How can a small helical protein hold a surface that is part oily and part charged? On this thioesterase domain-containing protein from Papaver, a helix displays tyrosines and leucines flanked by charges, while a neighboring strand offers more charges and backbone groups that can accept or donate hydrogen bonds. A binder has to cover the nonpolar patch without leaving polar groups buried and unpaired.

Target sequence: MSSSTTNPQSSSSLYSSIISPEYSTENYLSWIYNTYLFLKRATVTLPDYSVKNGFFSDIIRDLLKVDRIERGRVACFFTVKSSVVNTYGTLHGGAVGVIAELVSLACARTFVAKDKDLFLGELSISYLAATGANVELEIEGCVARSGRNITTTSVDFRIKESRKMVYTARATFYATPVSNL

Starting minibinder sequence: MTREEILDLADLVLEQAESLRRSSPEGREQLRALYRYFLRKAERAPGLSPEEYRRLKPRVARAVERALRRS

Backbone model:
């Protein structure tokens, strides 16, 4: 009769869920840096009109504050400013869509091989509550499933203070090889 | 890396240092790793003069040191 005093199941379960450390430190750090750039500085080479009228993608990127970037998980903060509300003073549904797509794609890129193009095939958004100006949102994107050709993500929007979920999104990305000769 | 890429990397490190006040202990190891990555890239960057590096490094280092001391 021996007692195993360690609780390896708890630690092992968490440990086995952790993304593999086979990524070299250099590659992992470069990947974090490139994901940050995508979220903050991704080129929106836009036609004239969109830029002149406060294109939502540019506005959204300016307002996003990156919290954490991990393989398969991206967390951001977003404060609802007057630039992204409708005439009723609540966050535009279109802005939610842009945020969900950006964060979803960032999550998928952290998981899918760099030699594959990702194409958004489906985006589903549940608008669970309206949010007013100056509310701070915590946005968390996660890879839900990733196979050879399909990656699905979820993005949850919560009021930072109350943790109330106000939006949730699911996206499906299709991957194709970049090179083709 | 170009000069602009190094400045963006410095911004990442600074932003992550600021966020650490709310992060779990794993964030401390990631911040250290990102800071070391910044040092390696900035020291070797052909577009960043040694004088610019001498000014930039202490600013980034101080922010990282402050963040790691908190909690």
């Amino acid at each position: 009769m021996s007692s195993s005093t360690t609780n390896p199941q708890s630690s092992s379960s968490l440990y086995s869920s952790i993304i593999s450390p086979e990524y070299s430190t250099e590659n992992y750090l470069s990947w974090i840096y490139n994901t940050y750039l995508f979220l903050k500085r991704a080129t929106v080479t836009l036609p004239d009109y969109s830029v002149k009228n406060g294109f939502f993608s540019d506005i959204i990127r300016d307002l996003l504050k990156v919290d954490r970037i991990e393989r398969g998980r991206v967390a951001c903060f977003f404060t609802v400013k007057s630039s992204v509300v409708n005439t009723y003073g609540t966050l535009h549904g279109g802005a939610v869509g842009v945020i969900a797509e950006l964060v979803s794609l960032a999550c998928a890129r952290t998981f899918v091989a760099k030699d594959k193009d990702l194409f958004l095939g489906e985006l589903s958004i549940s608008y669970l509550a309206a949010t007013g100006a100056n509310v701070e949102l915590e946005i968390e994107g996660c890879v839900a499933r990733s196979g050879r050709n399909i990656t699905t993500t979820s993005v949850d929007f919560r009021i930072k203070e109350s943790r109330k979920m106000v939006y949730t999104a699911r996206a499906t990305f299709y991957a194709t090889p970049v090179s083709n000769l | 890396m170009t000069r602009e890429e190094i400045l963006d990397l410095a911004d990442l490190v600074l932003e992550q240092a600021e966020s650490l006040r709310r992060s779990s202990p794993e964030g401390r190891e990631q911040l250290r790793a990102l800071y070391r990555y910044f040092l390696r890239k900035a020291e070797r960057a052909p577009g960043l003069s040694p004088e610019e590096y001498r000014r930039l490094k202490p600013r980034v280092a101080r922010a990282v040191e402050r963040a790691l001391r908190r909690s």

The 71-residue binder begins with its first two helices against the target, mainly along target residues Glu26 to Arg41. Each candidate makes one or two swaps in the running best and is compared with it. All structures and effects on binding come from a computer model, not from measurement.

What does D8K do in the binder's first helix?

Result: Predicted binding is about the same, and the starting design remains the running best. Binder Asp8 rests on target Leu37 and forms a salt bridge with Arg41, whereas lysine finds no steady partner. The binder shifts and its Glu15 pairs with target Arg41 and Lys65, which may offset the loss.

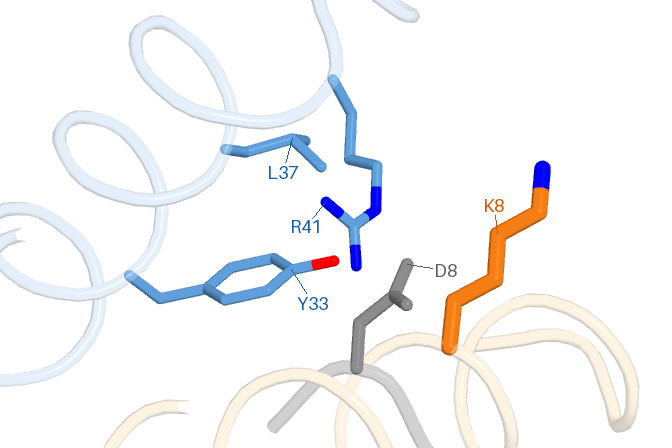
D8K near target Tyr33, Leu37 and Arg41, with the old side chain gray, the new one orange and target residues blue. The close-ups each come from a single predicted structure, whose polar contacts are dashed; the text follows the consensus of the predictions, so the two can differ.

How does E15I, farther along that helix, fare?

Result: The swap is expected to enhance affinity greatly and is carried forward. Glutamate lies against target Tyr36; isoleucine keeps that contact and also reaches Val66 and Asp67. A branched hydrocarbon probably suits this spot better than a carboxylate, which is costly to bury and would repel Asp67. Binder Asp8 and Asp11 also gain salt bridges with target Lys40.

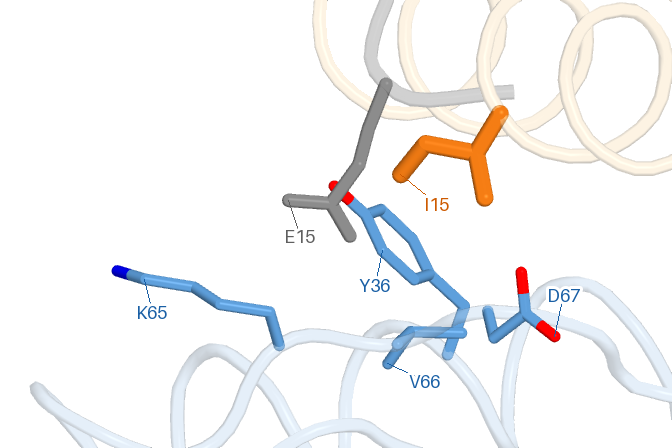
E15I with target Tyr36, Lys65, Val66 and Asp67.

What follows from L9M/R22Q?

Result: The pair is computed to be unfavorable and is dropped. Methionine sits on target Tyr33 as leucine does, but neutral glutamine gives up binder Arg22's salt bridge with target Asp67. Nearby contacts with target Arg68 and Glu70 also go. The lost charge is the likelier cause, though the swaps are not separated here.

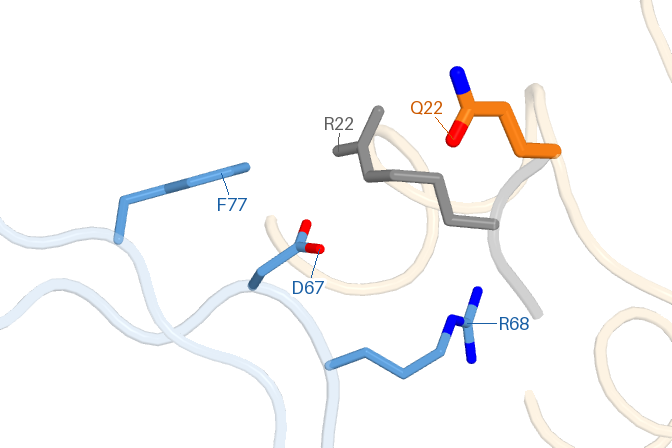
R22Q with target Asp67, Arg68 and Phe77.

What about S23L/Y37I, in the binder's loop and second helix?

Result: This candidate is much less likely to bind, by the model. Leucine adds target Glu70 to serine's contact with Arg68, while isoleucine keeps target Leu29 but trades Glu26 for Thr25. The binder moves, and its Gln16 and Ser19 lose backbone hydrogen bonds to target Arg68. Either extra loop bulk or the missing ring could be responsible.

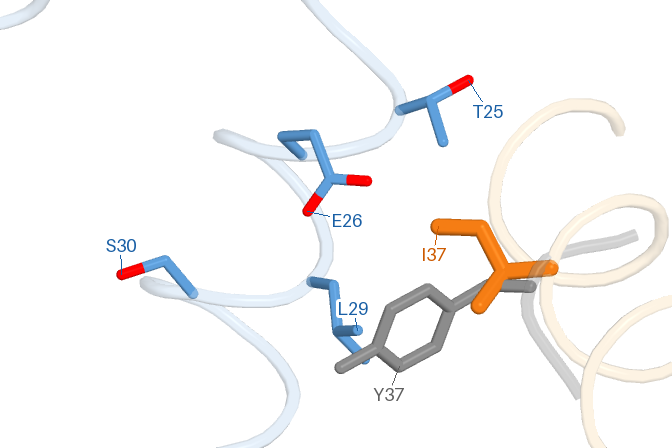
Y37I with target Thr25, Glu26, Leu29 and Ser30.

How does the model treat Q16K/R22E?

Result: The calculation strongly disfavors it, and cannot place the binder with confidence. In the running best, binder Gln16 hydrogen-bonds to the backbone of target Ile69 and lies against Arg68. Lysine would bring a positive charge to that arginine, and glutamate at 22 would face the like charge of target Asp67. Either repulsion could contribute.

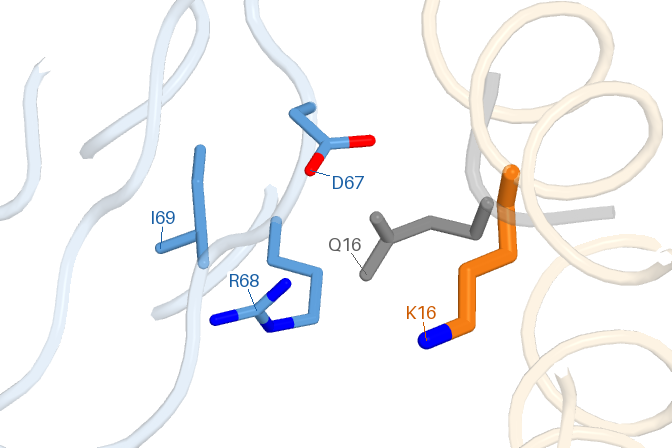
Q16K with target Asp67, Arg68 and Ile69.

What is the effect of S24R/Y37N?

Result: Affinity is expected to fall sharply. Binder Ser24 hydrogen-bonds to target Glu70 through both backbone and side chain; arginine, despite its complementary charge, makes no lasting contact. Asparagine at 37 still meets target Leu29 but no longer Glu26. A small hydroxyl and a broad ring seem to fit these places better, though their shares are unknown.

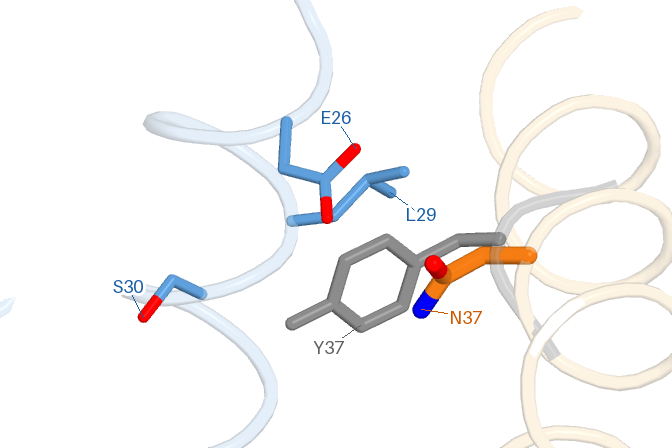
Y37N with target Glu26, Leu29 and Ser30.

Where does L12Y/L20Q leave the binder?

Result: It is computed to be highly unfavorable, with no reliable bound structure. Binder Leu12 nestles among target Ile32, Tyr33 and Tyr36, whereas Leu20 only grazes Arg68. Suspicion falls on the larger, hydroxyl-bearing ring at 12, but this pair cannot establish that.

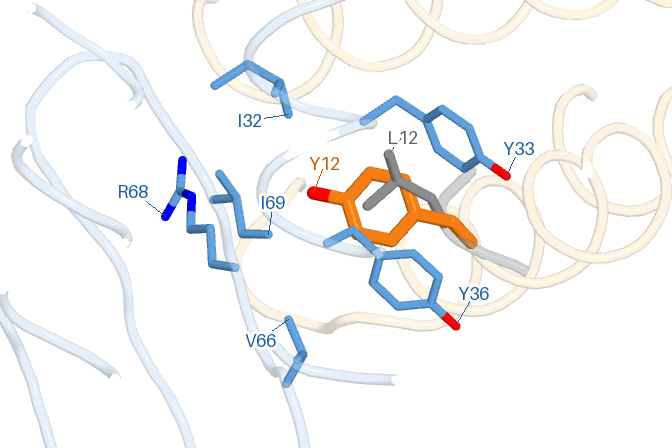
L12Y with target Ile32, Tyr33, Tyr36 and the strand around Arg68.

And L12A on its own?

Result: Binding becomes far less likely, by the model, which settles on no arrangement. This single swap shows that binder Leu12 matters. A methyl group presumably cannot fill the space between target Ile32, Tyr33 and Tyr36.

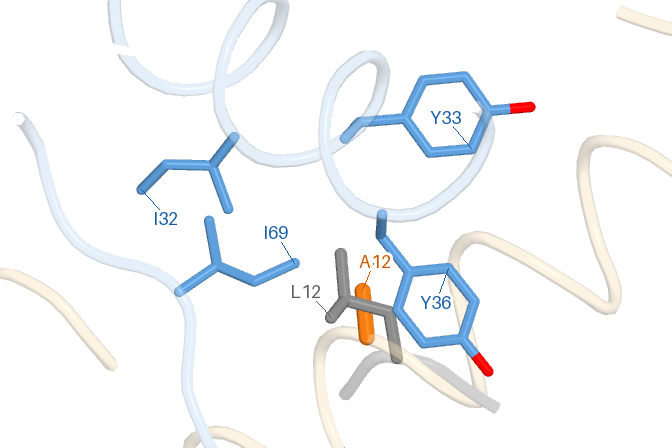
L12A with target Ile32, Tyr33, Tyr36 and Ile69.

What happens with L12H/R40K?

Result: The pair is strongly disfavored by the calculation, and the binder's placement is again uncertain. Binder Arg40 only brushes target Glu26 and Leu29, and lysine preserves its charge. Histidine, which would put a polar ring in the nonpolar hollow, is the more plausible cause. Together, the variants at 12 suggest a need for both leucine's size and its oily character.

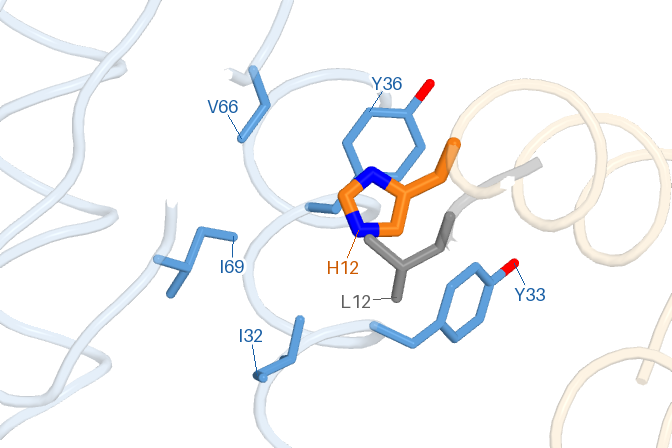
L12H with target Ile32, Tyr33, Tyr36, Val66 and Ile69.

How does Q16R/R40Q compare?

Result: A large loss of affinity is expected, and no dependable complex emerges. Binder position 40 is peripheral, while arginine at 16 would replace a compact amide with a long cation beside target Arg68. This echoes the lysine variant, although neither tests position 16 alone.

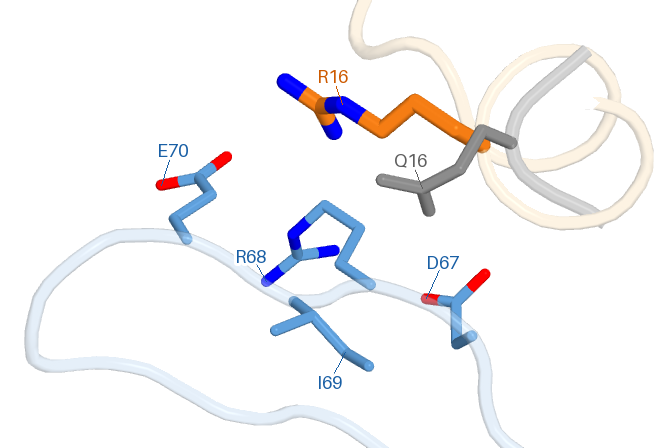
Q16R with target Asp67, Arg68, Ile69 and Glu70.

What comes of D11E/Y53F, in the first and third helices?

Result: The pair is computed to be favorable and joins E15I in the running best. Glutamate retains aspartate's packing on target Tyr36 and salt bridge with Lys40, and its longer reach adds a hydrogen bond to Tyr36. Binder Gln16 gains hydrogen bonds to target Asp67 and Arg68. Neither residue at 53 steadily touches the target, so position 11 offers the readier explanation, though an indirect effect of Y53F is possible.

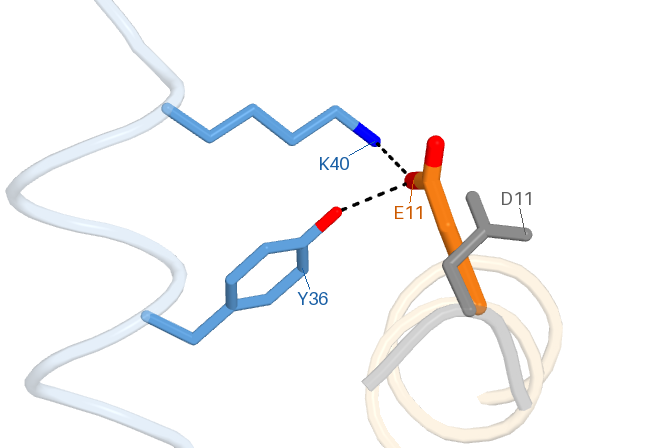
D11E with target Tyr36 and Lys40.

What does R22A do by itself?

Result: It is expected to reduce affinity markedly. Alanine cannot form the salt bridge with target Asp67. Binder Gln16 also loses hydrogen bonds along that strand, and binder Asp8 parts from target Arg41. As with the glutamine and glutamate variants, removing the positive charge appears to loosen an anchor.

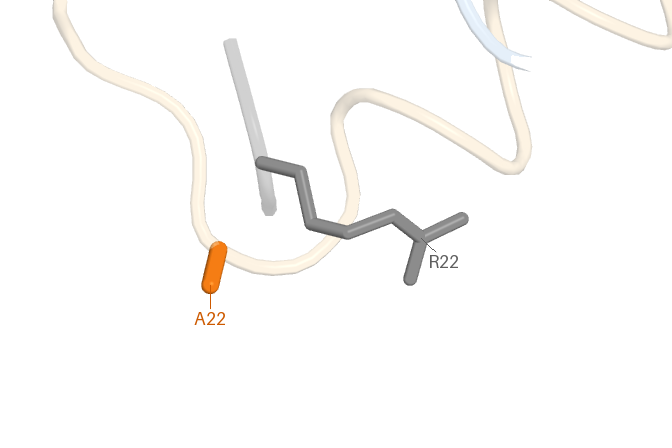
R22A, with the earlier binder overlaid on the new pose and no target residue near enough to draw.

How is L20A/S23A received?

Result: This candidate is more likely to bind, by the model, and becomes the running best. The local contacts hardly explain why: position 20 still skims target Arg68, and 23 still leans on it. Farther off, binder Gln30 gains packing against target Tyr28 and Ile32. The alanines may let the binder settle more snugly, but neither can be credited alone.

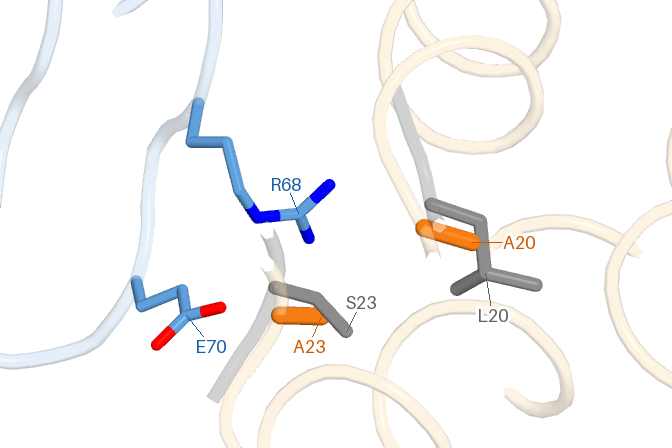
S23A and L20A with target Arg68 and Glu70.

What does the calculation make of D8E/R22E?

Result: It is heavily disfavored. Glutamate at 8 keeps aspartate's contacts with target Leu37, Lys40 and Arg41. Glutamate at 22 loses target Asp67, and binder Gln16, Ser19 and Ala23 each give up a contact with target Arg68. Given the alanine result at 22, the charge reversal is the probable cause.

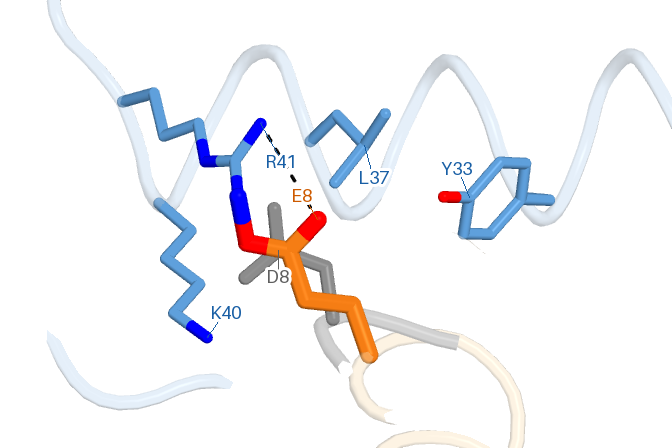
D8E with target Tyr33, Leu37, Lys40 and Arg41.

What changes with S19Y/K41R?

Result: The model finds binding much less likely and offers no trustworthy pose. Binder Ser19 fits closely against target Asp67 and Arg68, hydrogen-bonding to both, so a tyrosine ring may simply lack room. Arginine at 41 could in principle keep lysine's salt bridge with target Glu26, but it is not tested separately.

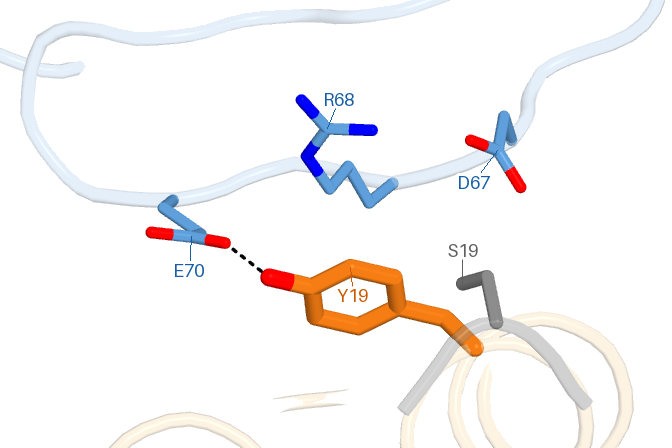
S19Y with target Asp67, Arg68 and Glu70.

How does I15M/Q30Y turn out?

Result: It is computed to be very unfavorable, and the docking is unresolved. Binder Gln30 links the target's helix and strand by hydrogen-bonding to Tyr28 and the Ile69 backbone, a role a bulky ring may be unable to fill. Methionine would replace binder Ile15's compact packing on target Tyr36 and Asp67 with a more flexible chain. Either swap could be to blame.

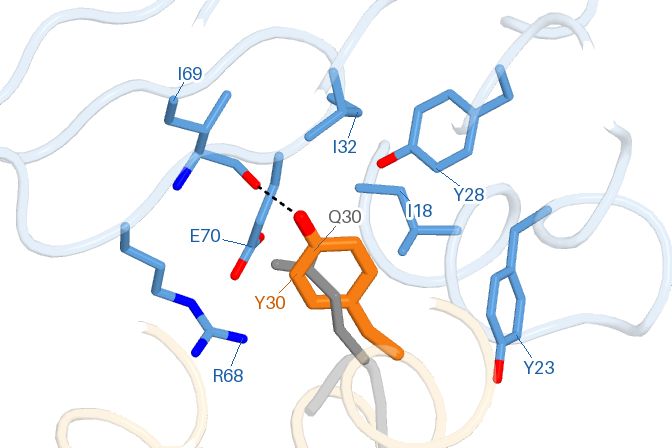
Q30Y with target Tyr28, Ile32, Arg68, Ile69 and Glu70.

The best design overall carries D11E/E15I/L20A/S23A/Y53F. It is expected to bind far better than the start, and its interface is predicted with confidence.

Final sequence: MTREEILDLAELVLIQAESARRASPEGREQLRALYRYFLRKAERAPGLSPEEFRRLKPRVARAVERALRRS

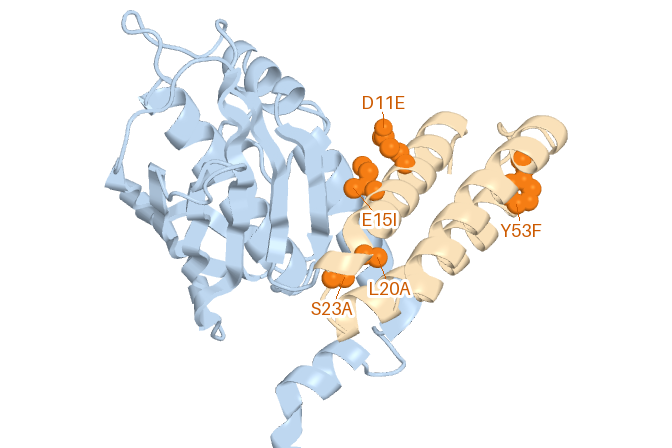
The final complex, with the target pale blue, the binder pale orange and side chains that differ from the start as orange spheres.

What, then, does this target want? On the evidence of single swaps, the predictions favor leucine at binder position 12 among target Ile32, Tyr33 and Tyr36, isoleucine at 15 beside Tyr36, and arginine at 22 opposite Asp67. The favored design also places acids at 8 and 11 against target Lys40 and Arg41, though the charge at 8 appears negotiable.

Paired swaps give weaker support to amides at binder positions 16 and 30 and serines at 19 and 24, which hydrogen-bond along the target strand. They likewise point to alanines at 20 and 23, and to tyrosine at 37 over target Glu26 and Leu29. The predictions argue against shrinking Leu12 or replacing it with a polar ring, and against removing the positive charge at 22. More tentatively, they disfavor a cation at 16 and bulky side chains at 19, 23, 24 or 30.